User: What is the target, and where does the binder sit on it?

Expert: It is a DinB family protein from Alishewanella, possibly a single domain. The binder, a nanobody, covers a mostly helical site with some neighboring loop residues. All structures and outcomes here come from prediction, not from experiment.

User: The target sequence is MLDKILEQNRQQLDVIDAILRQVSAADYQKVLALPGEPSVGKHVRHVLGHYQQLQQGLQTGMLDYRQRERQQLIETNPLAALGLLQQQLDWLATLAGCEAIPIFHYQCAEGKGHSCLLRELDFVASHTVHHLAILQIVLLQLGYQLPAEAGVHSSTLEYRRCAP
The starting nanobody is QVQLVESGGGSAQPGGSLRLSCAVSGSIFAVLAMGWFRQAPGKQRELVARIENHEREINYADSVKGRFTISRDNGWNTVYLQSNSLKPEDSAVYYCNVEAFLNGDDKLYEYWGQGTQVTVSS

Here is the predicted structure of the unmutated complex.
Amino acid sequence: MLDKILEQNRQQLDVIDAILRQVSAADYQKVLALPGEPSVGKHVRHVLGHYQQLQQGLQTGMLDYRQRERQQLIETNPLAALGLLQQQLDWLATLAGCEAIPIFHYQCAEGKGHSCLLRELDFVASHTVHHLAILQIVLLQLGYQLPAEAGVHSSTLEYRRCAP
Amino acid sequence: QVQLVESGGGSAQPGGSLRLSCAVSGSIFAVLAMGWFRQAPGKQRELVARIENHEREINYADSVKGRFTISRDNGWNTVYLQSNSLKPEDSAVYYCNVEAFLNGDDKLYEYWGQGTQVTVSS
Repeated sequence: MLDKILEQNRQQLDVIDAILRQVSAADYQKVLALPGEPSVGKHVRHVLGHYQQLQQGLQTGMLDYRQRERQQLIETNPLAALGLLQQQLDWLATLAGCEAIPIFHYQCAEGKGHSCLLRELDFVASHTVHHLAILQIVLLQLGYQLPAEAGVHSSTLEYRRCAP
Repeated sequence: QVQLVESGGGSAQPGGSLRLSCAVSGSIFAVLAMGWFRQAPGKQRELVARIENHEREINYADSVKGRFTISRDNGWNTVYLQSNSLKPEDSAVYYCNVEAFLNGDDKLYEYWGQGTQVTVSS
């Protein structure tokens, strides 16, 4: 179960990797005249920021995605984002084959709760799907092509691979 | 603020082995490359081996291919050079090199260690 969700997270981050290698530095930062004023860099920052908080929460035992610090470098510099992404992929690889699923605390509006790595990996994967869907729209407006599988949930992806 | 600490240098006989290590510390946002260079007396500094994060690529100088192996830890905090089948011509000062972004800075910086001497008896 953990290995399956780790693979899903890795596959989705591989799509971010491909985006970062394809998009020019100028287009990465370009803010489009669409609702929410998106840029490629803003949505990459949201994705990588969640992985940073999950990694930090696993280390400290306390997870709070609301404490995510905005890192301008991720939003503006695709080379820096690539460096961080590769380190996050290496971190995810260290979790493979783990038999004990870590449990940690999280902060919510009503107090403190508990969560586990499996639940949080599933959450950040789903969150990434939403940002990839927006990224597909942004990149098409900038004149780029994305793999057909970008922004598609893991279950839908398996269906497409099984269907001829 | 970034510190590179090299170790593992010293003397070896021809055909021997040495393992160099370089520990990297400081307020680093992301490491893009780690590597080893060397400089013999009267010669220019030359690349020995390099690992690039964003290219997922390892490069070796022709003179060390098949004899030297570069590796790193998963956290990008330490880079190693396993130097086998040493020859007298491998005698040099070996320098650790790191390219990184720092926290709160948008520039890519290059850092060098102080160097560690490798001497292979003739």
Numbering each chain sequentially rather than by an antibody scheme, what touches what?

Expert: In CDR1, Phe29 lies against the target's Leu73, Ile74, Ala80 and Leu84. In CDR2, His54 meets target Arg21, Leu79 and Leu82, while Arg56 reaches Asp17 and Gln86. Phe101 in CDR3 covers target Leu73, Asn77, Leu79 and Ala80.

User: What happens if the nanobody takes Val31 to Arg, Leu32 to Met and Phe101 to Asn?

Expert: The mutant scores far below the starting design, with no reliable pose. Leu32 and Phe101 both rest on target Leu79 in the parent, and a small polar Asn probably cannot replace the ring. Val31 bonds to target Gln87 through its backbone, so Arg's effect is unclear.

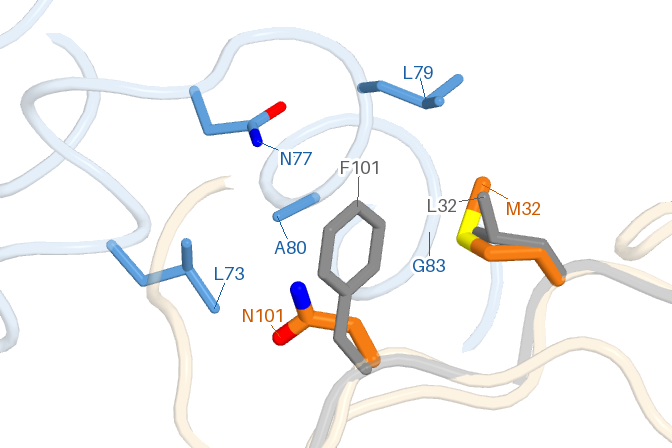
Phe101 to Asn and Leu32 to Met, overlaid on the parent pose near target Leu73 and Leu79, with old side chains gray, new ones orange and target residues blue. In every panel, a dashed line is a polar contact in that particular model; the description keeps to bonds found in a majority of the models.

User: And Phe29 to Tyr, Ala30 to Val and Tyr109 to Arg?

Expert: Predicted affinity increases greatly, and this becomes the parent sequence. Tyr29 keeps target Leu73 and Ile74, trades Ala80 and Leu84 for Gln71 and Gln52, and hydrogen-bonds to Gln52. Val30 extends from target Gly83 onto Leu84. Position 109 makes no lasting contact, and Phe101 loses target Asn77 and Leu79. The CDR1 pair plausibly shares the credit.

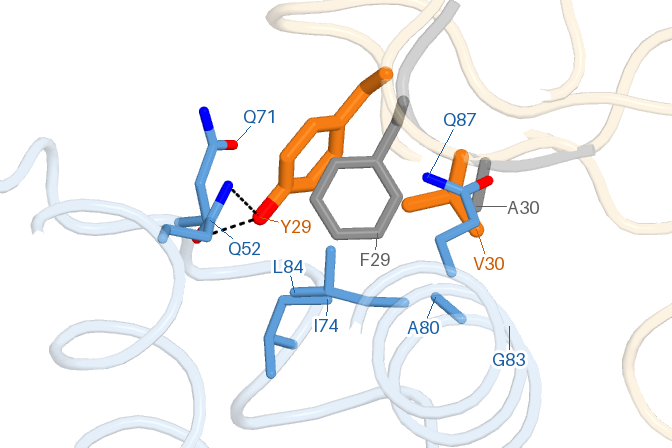
Phe29 to Tyr and Ala30 to Val, beside target Gln52, Ile74 and Leu84.

User: What about Val30 to Ser, Leu32 to Ala and Arg56 to Asp?

Expert: The modelled interaction gets much weaker, and the pose is uncertain. Ser and Ala offer less nonpolar surface to target Leu84 and Leu79, while Asp may be too short to keep Arg56's hydrogen bond to target Gln86.

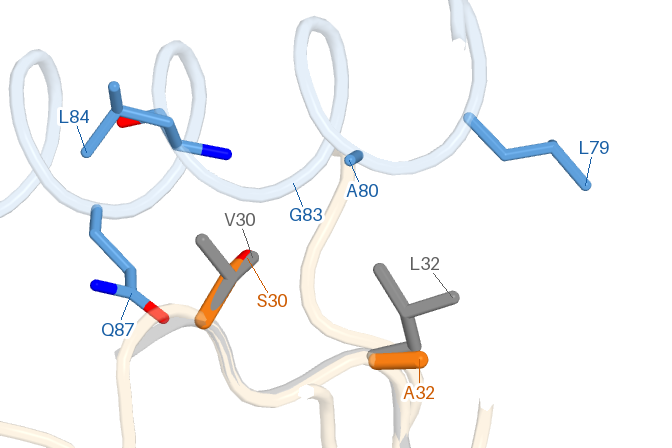
Val30 to Ser and Leu32 to Ala, overlaid on the parent pose by target Leu79 and Leu84.

User: Tyr29 to Phe, Arg56 to Tyr and Asp105 to Asn?

Expert: This is predicted to be strongly deleterious, leaving no dependable pose. Phe lacks the hydroxyl for target Gln52, and Arg56's bond to target Gln86 is at risk. Asp105 only grazes target Leu73 in the parent.

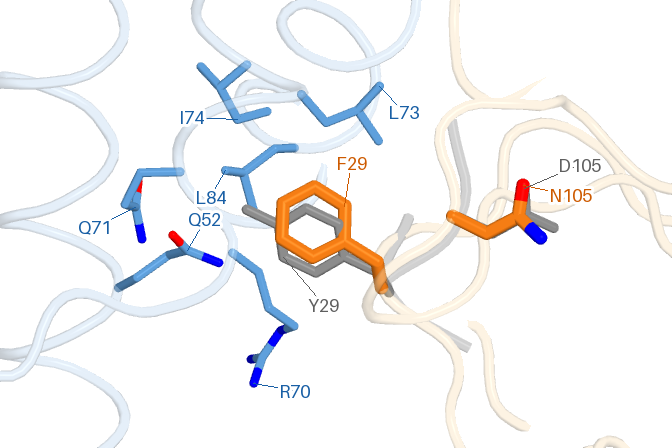
Tyr29 to Phe and Asp105 to Asn, near target Gln52, Gln71 and Leu73.

User: How do Asn53 to Ile, Arg56 to Gly and Asp105 to Phe fare?

Expert: They underperform badly in silico, and no placement is convincing. Ile cannot reproduce Asn53's hydrogen bond to the target's Gly83 backbone, and Gly has no side chain for target Gln86. Either loss could contribute.

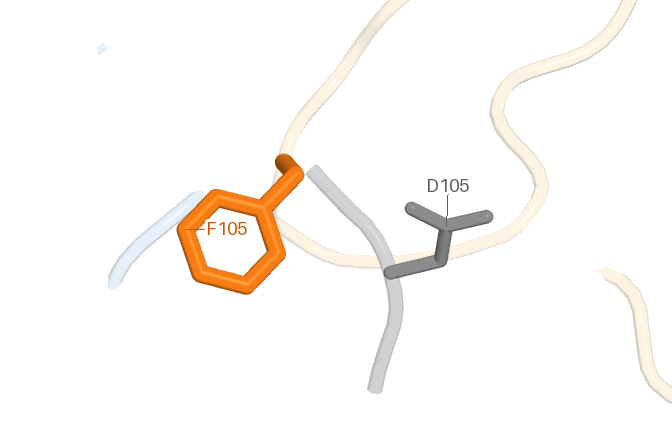
Asp105 to Phe, overlaid on the parent pose, with no target residue near enough to draw.

User: Suppose we take His54 to Tyr, Glu55 to Tyr and Arg56 to Asn.

Expert: Predicted affinity decreases. Tyr54 keeps the backbone hydrogen bond to target Arg21 and the contact with Leu79, but loses Leu82. Tyr55 gives up Glu55's salt bridge with target Arg21, and Asn56 hardly reaches Gln86. A looser CDR2 is the likely cost.

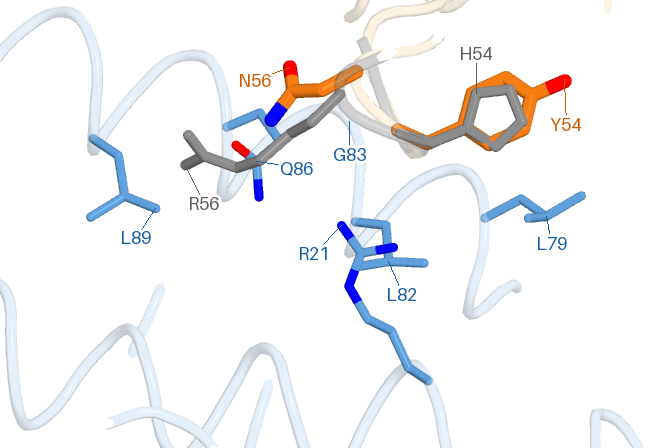
His54 to Tyr and Arg56 to Asn, facing target Arg21, Leu82 and Gln86.

User: What of Val31 to Ile, Asn53 to Pro and Glu55 to Leu?

Expert: The modelled interaction gets stronger, making this the parent sequence. Ile31 keeps the backbone bond to target Gln87. Pro53 still touches target Gln86 but drops the Gly83 bond, and Leu55 forfeits the Arg21 salt bridge, so neither link appears essential. Arg56 shifts from target Gln86 to lie along Arg21 and pair with Asp17, while framework Trp76 gains Gln86. Proline may stiffen the loop in a useful shape.

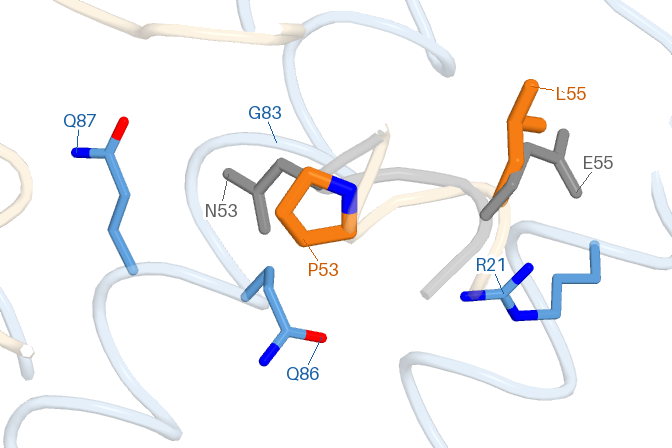
Asn53 to Pro and Glu55 to Leu, near target Arg21, Gly83 and Gln86.

User: And Met34 to Leu with Phe101 to Tyr?

Expert: The pair is predicted to be beneficial and joins the parent sequence. Tyr101 keeps the ring against target Leu73 and Ala80 and adds a hydrogen bond to Asn77, while Tyr29 gains target Leu84. Position 34 has no stable target contact, so the hydroxyl is the likelier cause, though it is not tested alone.

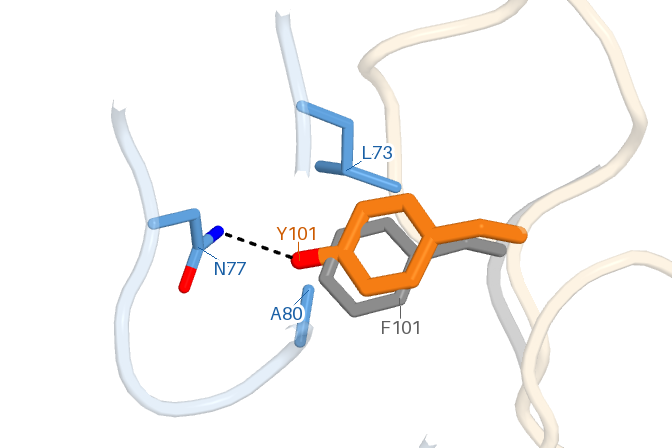
Phe101 to Tyr, with target Leu73, Asn77 and Ala80.

User: Leu55 to Phe and Asp106 to Lys?

Expert: This mutant scores far below the parent and has no trustworthy pose. The original residues merely brush target Arg21 and Leu73, respectively, so contacts do not explain the drop.

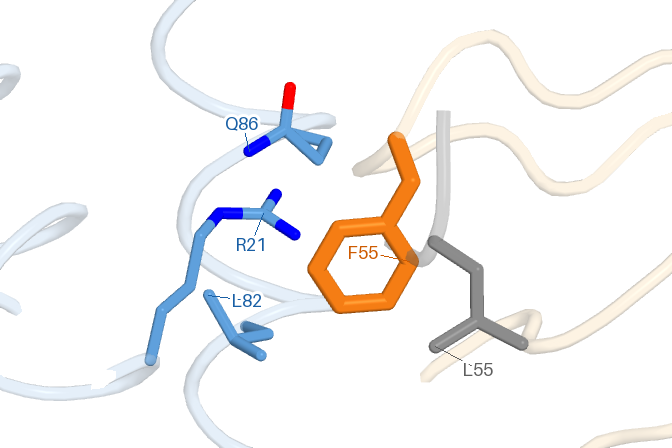
Leu55 to Phe, overlaid on the parent pose near target Arg21, Leu82 and Gln86.

User: What follows from His54 to Ala, Tyr101 to Lys and Asn103 to Leu?

Expert: Predicted affinity decreases sharply, with the pose unresolved. The mutant removes the rings that cover target Leu79 and Leu82, and Leu73 and Ala80, which probably strips away useful packing. Asn103 is peripheral, skimming target Glu69 and Gln71.

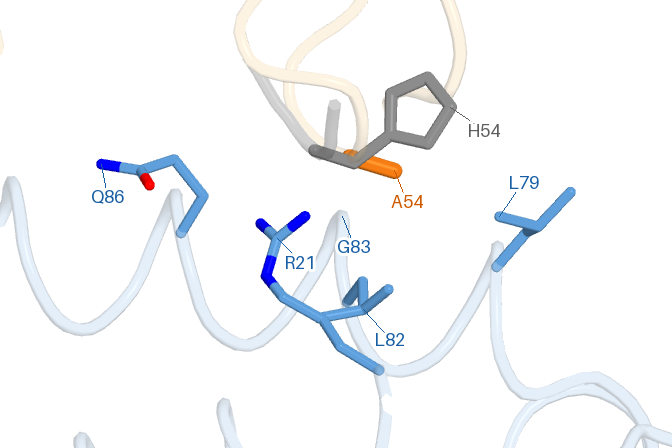
His54 to Ala, beside target Arg21, Leu79 and Leu82.

User: How about Tyr101 to Asp and Asp105 to Tyr?

Expert: The modelled interaction gets far weaker. Asp101 retains target Leu73 but loses Ala80 and Asn77, and Tyr29 loses target Leu84 and Gln87. Tyr105 hydrogen-bonds to target Glu69 and the Arg70 backbone, and Gly104 bonds to target Leu73's backbone. These new loop contacts apparently cannot offset the losses.

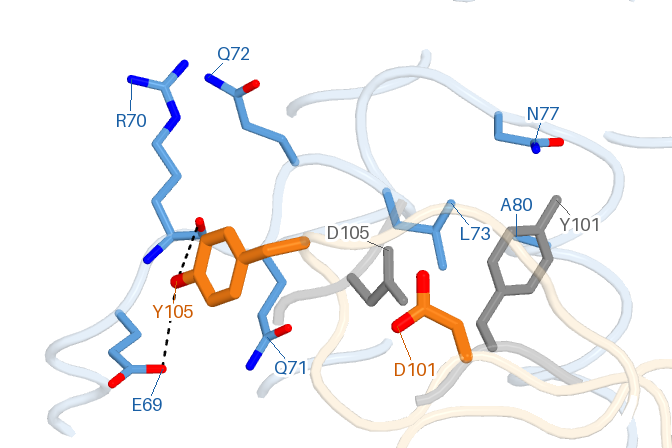
Tyr101 to Asp and Asp105 to Tyr, among target Glu69, Arg70, Leu73 and Asn77.

User: His54 to Ser, Leu55 to Pro and Gly104 to Thr?

Expert: The mutant underperforms in silico by a wide margin. Ser54 hydrogen-bonds to target Arg21 and touches Leu82 but misses Leu79. Pro55 stays marginal, and Thr104 loses a faint contact with target Gln71. Tyr29 and Trp76 also shed contacts, suggesting a wider disturbance.

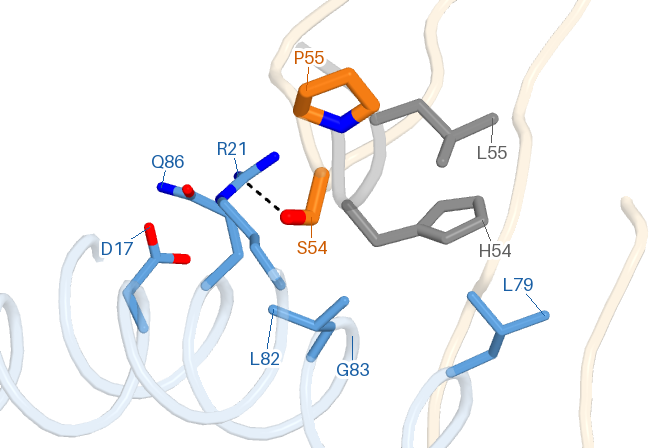
His54 to Ser and Leu55 to Pro, near target Arg21, Leu79 and Leu82.

User: What about Tyr29 to Phe, Pro53 to Gly and Tyr101 to Phe?

Expert: Together they are predicted to be highly deleterious. Phe29 loses target Gln52, Leu84 and Gln87, Phe101 loses the bond to target Asn77, and Trp76 loses packing, although Arg56 gains a salt bridge to target Asp14. Both hydroxyls may matter, but a more flexible Gly53 could share the blame.

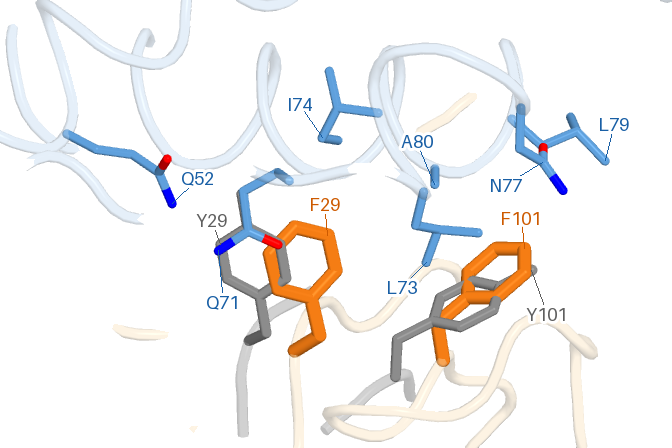
Tyr29 to Phe and Tyr101 to Phe, with target Gln52, Leu73 and Asn77.

User: And Leu32 to Tyr with Asn103 to Leu?

Expert: The mutant scores far below the parent in silico. Leu32 lightly touches target Leu79, Ala80 and Gly83, and Tyr32 only Leu79. Position 103 still skims target Glu69 and Gln71. Such small contact changes leave the result unexplained.

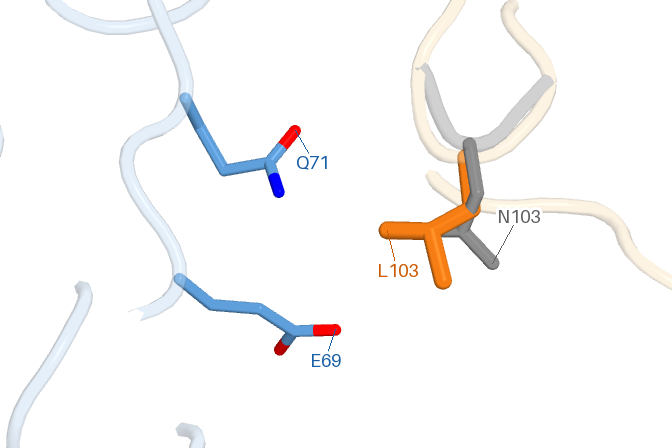
Asn103 to Leu, near target Glu69 and Gln71.

User: Tyr29 to Thr, Leu32 to Asn and Asp106 to Gly?

Expert: Predicted affinity decreases steeply, and no clear pose emerges. Thr is probably too small to span target Gln52, Leu73, Ile74 and Leu84 as Tyr29 does. The other mutations replace residues with only light contacts.

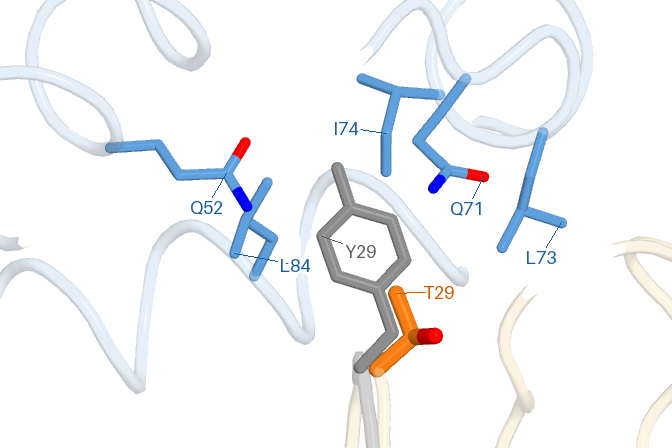
Tyr29 to Thr, overlaid on the parent pose by target Gln52, Leu73 and Leu84.

User: Which design comes out best?

Expert: The one carrying Tyr29, Val30, Ile31, Leu34, Pro53, Leu55, Tyr101 and Arg109. It far outperforms the start in silico, with a confidently predicted interface.
Its sequence is QVQLVESGGGSAQPGGSLRLSCAVSGSIYVILALGWFRQAPGKQRELVARIEPHLREINYADSVKGRFTISRDNGWNTVYLQSNSLKPEDSAVYYCNVEAYLNGDDKLREYWGQGTQVTVSS

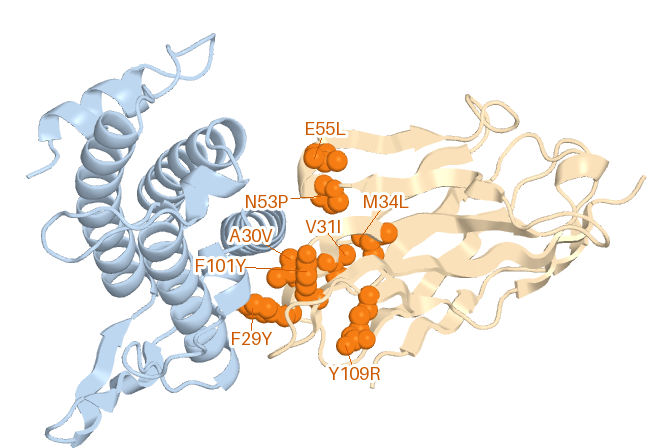
The final complex, with the target pale blue, the nanobody pale orange and side chains that differ from the start as orange spheres.

User: What does this target want from a binder?

Expert: The predictions favor tyrosines at 29 and 101, with rings against the target's Leu73 patch and polar tips for neighbors such as Gln52 and Asn77. They favor Val30 over target Gly83 and Leu84, a backbone bond from position 31 to target Gln87, His54 on target Leu79 and Leu82, and a long, positive Arg56 reaching target Asp17. Framework Arg72, Asn74 and Trp76, never varied, hold the region around target Asp90 and Thr94.

They disfavor small or charged replacements for the rings, and every mutant replacing Leu32, His54 or Arg56 scores below its parent. Because mutations always come in groups, these preferences remain inferences.